The target is a bacterial protein annotated as containing a LysR substrate-binding domain. The site is a mostly helical surface with adjoining loops, and the binder is a nanobody, numbered sequentially along its chain rather than by an antibody scheme.

Target sequence: MDFRTYRELALTAEPGWGIAFLKQHKYEIYHQTLYWLMDTGLHISKDELYVEQLAGCDIIFCRLHPFRLESFLRSQDIPLYKSDSESRWVLPQPILPYHYRRWRASLIMTSRIQIISAPLMVKR

Starting nanobody: QVQLQQSGGGLVQAGGSLRLSCAASGRGFSGRNTGWFRQAPGKEREFVGGINRLLDTITYADSVRGRFTISRDDAKATVYLQMNSLKPEDTAVYYCATGPSALPVGDERDMRIWGQGTQVTVSS

All structures and binding effects here are computed, and none is measured. Each mutant is compared with the parent, the best design up to that point.

## Positions 31, 54 and 101

Could G31M, L54M and S101D cost the nanobody some of its grip? Its Gly31 makes a backbone hydrogen bond with target Gly41, Leu54 rests on target Lys46 and Leu49, and Ser101 grazes target Met38 and Trp103.

Yes, the predicted grip loosens greatly, and the parent stays. The mutant has no reliably modelled position on the target, so contacts cannot identify the cause.

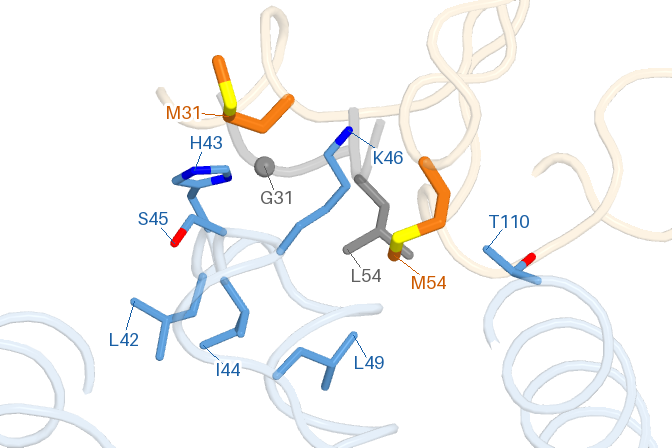
L54M and G31M near target His43, Lys46 and Leu49, with old side chains gray, new ones orange and target residues blue. Throughout, dashed lines are the polar contacts of just the one model drawn; the text follows the consensus of the predictions, so the two can differ.

## Position 101

Is S101A alone a gain or a loss, given that the serine only skims target Met38 and Trp103?

A predicted gain, and this mutant becomes the parent. Alanine makes the same faint contacts, so they do not explain it. Perhaps a methyl suits these nonpolar neighbours better than a hydroxyl.

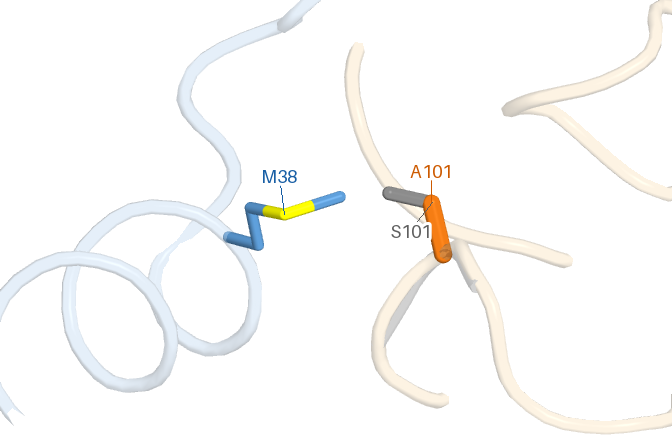
S101A beside target Met38.

## Positions 28 and 112

Do G28N and R112D sacrifice binding strength? Binder Gly28 brushes target Thr40, Gly41 and Gln76, while Arg112 lies against target His99 and hydrogen-bonds to it.

Yes, predicted strength falls, and neither is kept. Asn28 brushes only target Thr40, and Asp112 gives up His99 and sits near target Asp39. Repulsion between the acids is plausible, though the two mutations are not separated here.

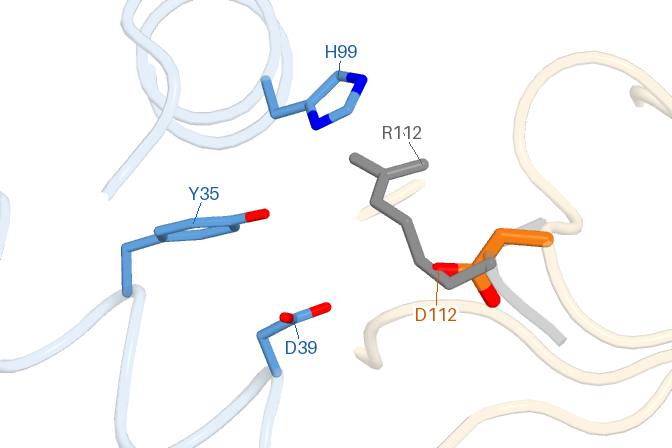
R112D with target Tyr35, Asp39 and His99.

## Positions 31 and 55

Could G31V with L55I weaken the hold? Binder Gly31 has its backbone bond to target Gly41, and Leu55 lightly meets target Thr110 and Gln114.

Yes, the predicted hold is far weaker, and the parent stands. No dependable binding arrangement emerges. Both failures of this kind replace Gly31, which casts suspicion on that change without proving it responsible.

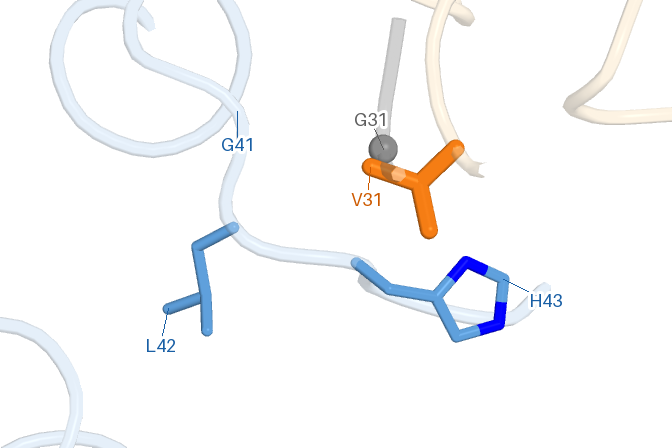
G31V near target Gly41, Leu42 and His43.

## Position 53

Would you call R53T a gain or a loss? This CDR2 arginine lies against target His43 and hydrogen-bonds to it.

A loss, by prediction, so arginine stays. Threonine scarcely reaches the histidine and is probably too short to supply either interaction.

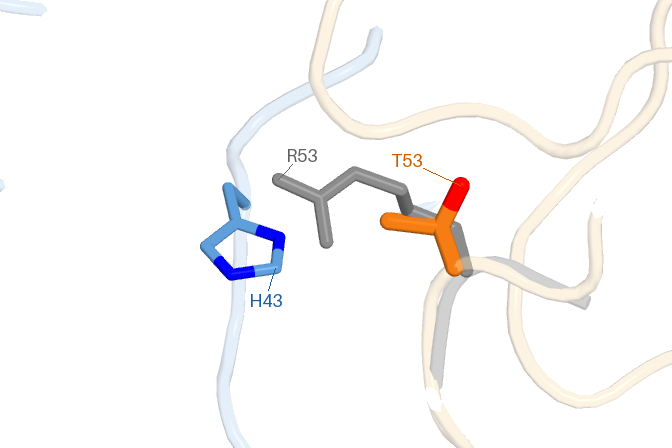
R53T beside target His43.

## Positions 32 and 100

Does pairing R32T with P100S give up affinity? Binder Arg32 forms a salt bridge and a hydrogen bond with target Asp39, the latter to its backbone, and leans on target Gly41. Binder Pro100 sits against target Tyr35 and Asp39.

Yes, predicted affinity drops sharply, and both are discarded. Thr32 loses the bonds to Asp39, and Ser100 makes only glancing contacts. A new salt bridge from binder Arg112 to target Asp39 apparently cannot offset losses at both positions.

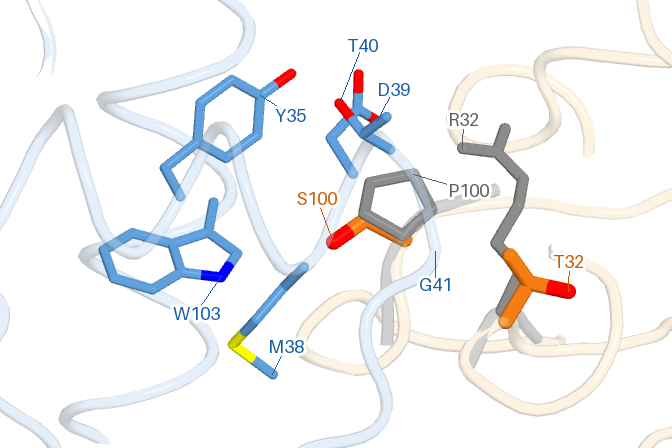
P100S and R32T around target Tyr35, Asp39 and Gly41.

## Positions 100 and 103

Could P100V and L103A loosen the grip? In CDR3, Pro100 contacts target Tyr35 and Asp39, and Leu103 contacts target Arg102 and Trp103.

No, the predicted grip tightens, giving a new parent. Val100 keeps proline's partners and adds target Met38 and Trp103, while Ala103 just grazes target Ser106. Binder Arg112 gains a salt bridge to target Asp39, though Ala102 loses its backbone bond to target Ser106. Valine's fuller nonpolar packing is a likely contributor, but neither mutation is tested alone.

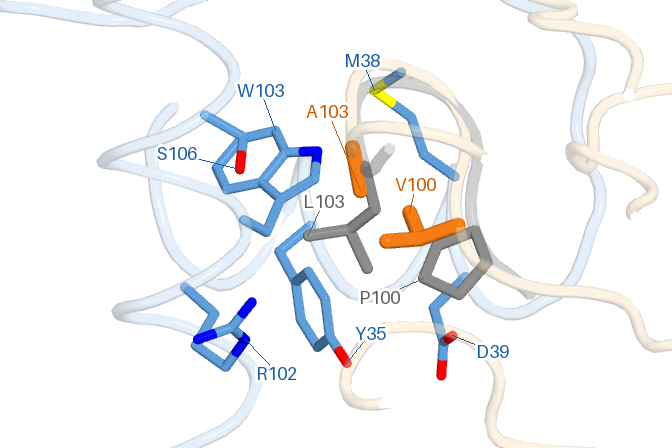
P100V and L103A among target Tyr35, Met38, Arg102 and Trp103.

## Positions 31 and 110

Do G31E and D110G amount to a gain or a loss? Binder Gly31 bonds to the backbone of target Gly41, and Asp110 forms a salt bridge with target Arg102.

A large predicted loss, leaving the parent in place. Glu31 contacts target Gly41 and hydrogen-bonds to His43, but the backbone bond disappears, as does the salt bridge at 110. Binder Arg32 and Arg53 also lose packing. A side chain at 31 may crowd this target loop, although the missing salt bridge could matter too.

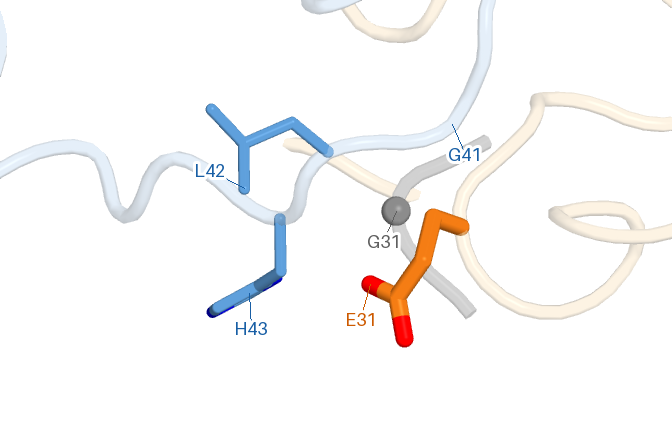
G31E near target Gly41, Leu42 and His43.

## Position 112

Does R112E sacrifice strength? Binder Arg112 now hydrogen-bonds to target Tyr35, pairs with Asp39 and rests on His99.

Yes, modelled binding weakens, so arginine remains. Glutamate loses all three interactions and places a negative charge near target Asp39. Like the earlier aspartate, it probably turns a favourable spot for a positive charge into a repulsive one.

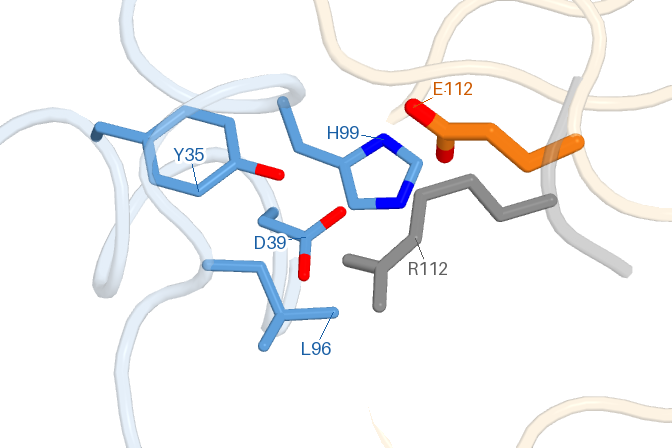
R112E with target Tyr35, Asp39 and His99.

## Positions 28 and 103

Could G28N with A103L cost some grip? Both old residues make only light contact, Gly28 with target Thr40, Gly41 and Gln76, and Ala103 with target Ser106.

No, the predicted grip is about as before, and the parent is retained. Asn28 stays peripheral. Leu103 meets target Arg102, but binder Asp107 and Arg109 lose their contacts with that arginine, so gains and losses may cancel.

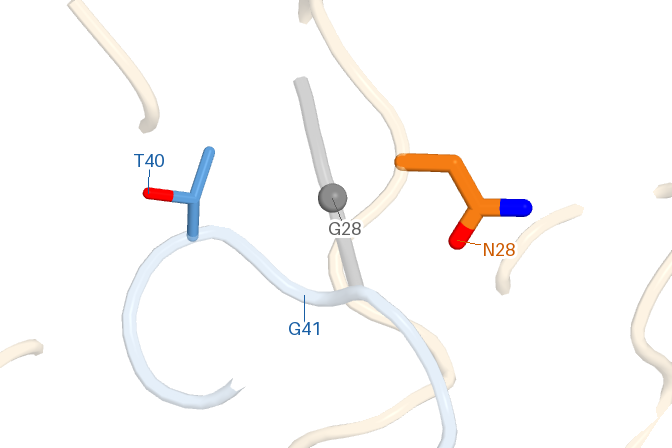
G28N beside target Thr40 and Gly41.

## Positions 54, 102 and 107

Is the combination of L54V, A102K and D107V a gain or a loss? Binder Leu54 lies on target Lys46 and Leu49, Ala102 lies on target Leu107, and Asp107 pairs with target Arg102.

Seemingly neither, as predicted binding hardly moves, and the parent stays. Val54 trades its packing for a backbone bond with target Lys46. Lys102 reaches target Trp103 and Ser106 but brings positive charge near Arg102, and Val107 loses the salt bridge. New hydrogen bonds from binder Ala103 and Arg109 may help balance this.

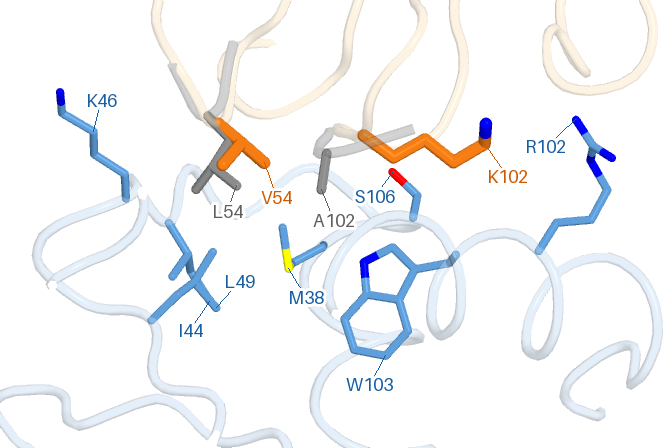
L54V and A102K with target Lys46, Leu49, Arg102 and Trp103.

## Position 53 again

Does R53Y, which replaces the arginine that packs against and hydrogen-bonds to target His43, reduce affinity?

Yes, predicted affinity falls steeply, and the mutation is dropped. Tyrosine still lies against His43 but makes no hydrogen bond, and binder Gly31 and Arg32 lose their hold on target Gly41. The rigid ring probably disturbs the neighbouring fit, which the shorter threonine is not seen to do.

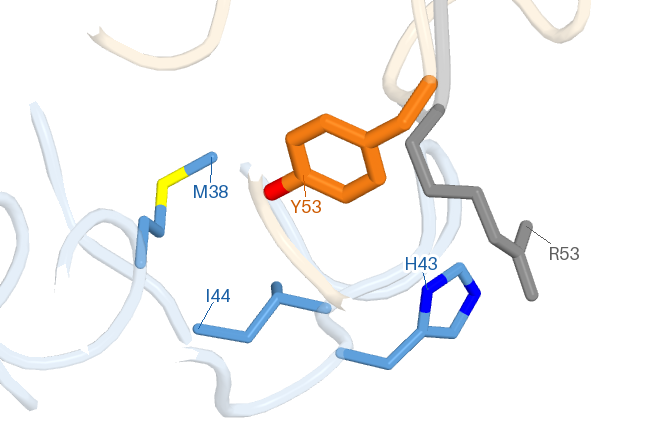
R53Y near target Met38, His43 and Ile44.

## Positions 102 to 104

Could A102G, A103T and P104N weaken the grip? Binder Ala102 rests on target Leu107, while Ala103 and Pro104 skim target Ser106.

No, the predicted grip strengthens, and all three pass into the parent. Thr103 settles against target Trp103 and Ser106, whereas Gly102 and Asn104 make only faint contact. Binder Leu54 adds target Ser45 and Leu107 and a backbone bond with Lys46. Trimming position 102 may let CDR2 sit closer, but credit belongs to the set.

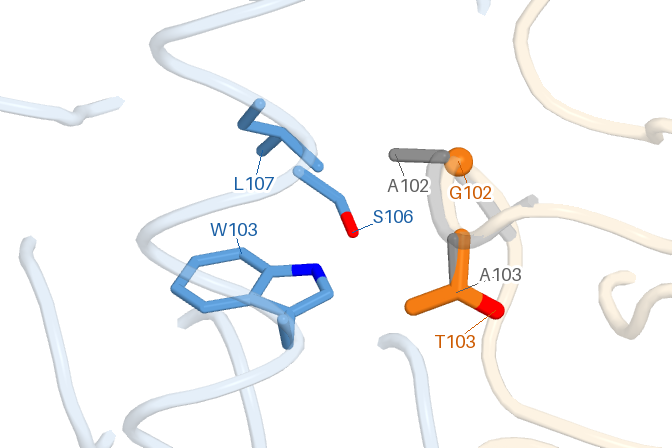
A102G and A103T with target Trp103, Ser106 and Leu107.

## Position 103

Would you judge T103L a gain or a loss, with the threonine nestled against target Trp103 and Ser106?

The prediction is a loss, so threonine stays. Leucine keeps target Trp103 but exchanges Ser106 for Arg102, and binder Gly102 gains a backbone bond to Ser106. The contacts do not settle the reason, though compact, partly polar threonine may fit better beside the serine.

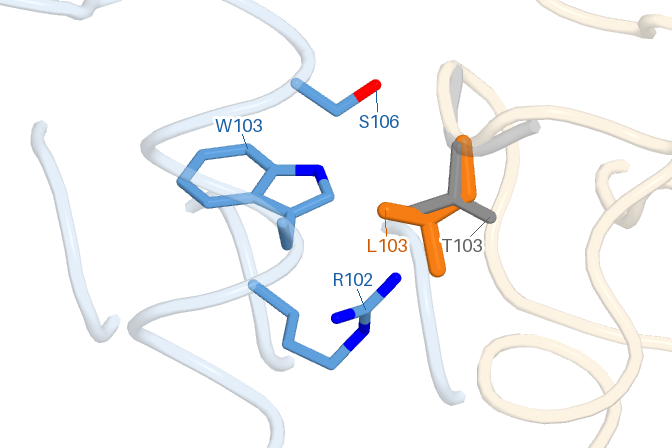
T103L with target Arg102, Trp103 and Ser106.

## Position 54

Does L54Q sacrifice strength? Binder Leu54 touches target Ser45, Lys46, Leu49 and Leu107, and bonds to the Lys46 backbone.

No, predicted strength is roughly preserved, and the parent keeps its leucine. Glutamine retains the backbone bond and lies against target Met38 and Leu49, while binder Ala101 gains a hydrogen bond to target Trp103. The position seems tolerant, perhaps because its backbone does part of the work.

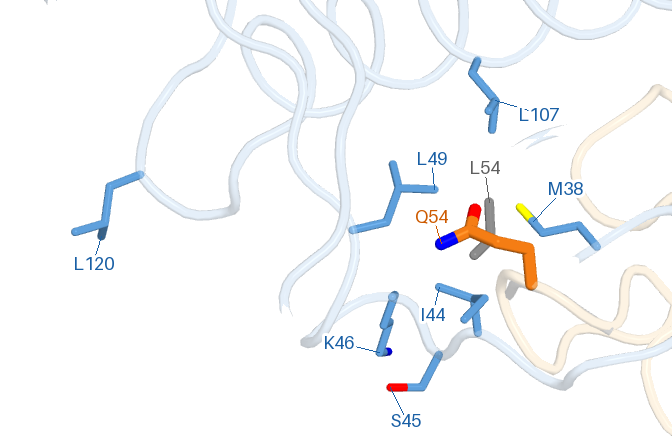
L54Q among target Met38, Lys46, Leu49 and Leu107.

## Positions 102 and 112

Could G102N and R112K cost some grip? Binder Gly102 brushes target Ser106, Leu107 and Thr110, and Arg112 engages target Tyr35, Asp39 and His99.

Yes, the predicted grip loosens, and neither is adopted. Lys112 keeps target Asp39 and His99 but loses the Tyr35 hydrogen bond. Asn102 presses on target Ser106, and binder Leu54, Leu55 and Thr103 each lose some packing despite new hydrogen bonds nearby. Either the shorter cation or the added bulk could be responsible.

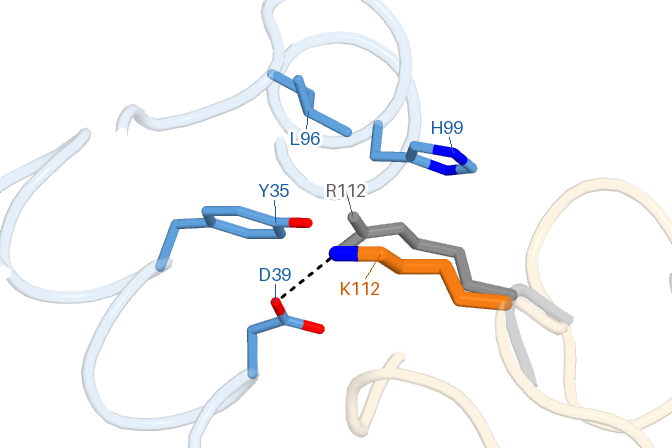
R112K with target Tyr35, Asp39 and His99.

## What does this target want?

The best design carries P100V, S101A, A102G, L103T and P104N, all in CDR3. It is predicted to bind far better than the starting nanobody, with a confidently modelled interface.

Its sequence: QVQLQQSGGGLVQAGGSLRLSCAASGRGFSGRNTGWFRQAPGKEREFVGGINRLLDTITYADSVRGRFTISRDDAKATVYLQMNSLKPEDTAVYYCATGVAGTNVGDERDMRIWGQGTQVTVSS

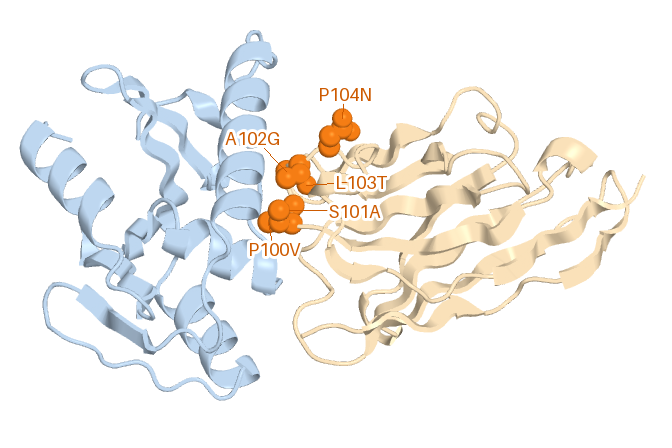
The final complex, with the target pale blue, the binder pale orange and side chains that differ from the start as orange spheres.

The predictions favor binder arginines at 32 and 112 around target Asp39, and at 53 against target His43. In CDR3 they favor compact residues: valine at 100 against target Tyr35, Met38 and Trp103, alanine at 101, and threonine at 103 between target Trp103 and Ser106. Glycine at 102 and asparagine at 104 are supported only as part of a set. Binder Arg27 pairs with target Asp77, and Asp107 and Asp110 pair with target Arg102, though none is tested alone. Position 54 accepts leucine or glutamine beside target Leu49.

The predictions argue against acids at 112, threonine or tyrosine at 53, and leucine in place of Thr103. They also favor leaving Gly31 against the target's Gly41 backbone, since every mutant replacing it fares far worse, although always alongside other mutations.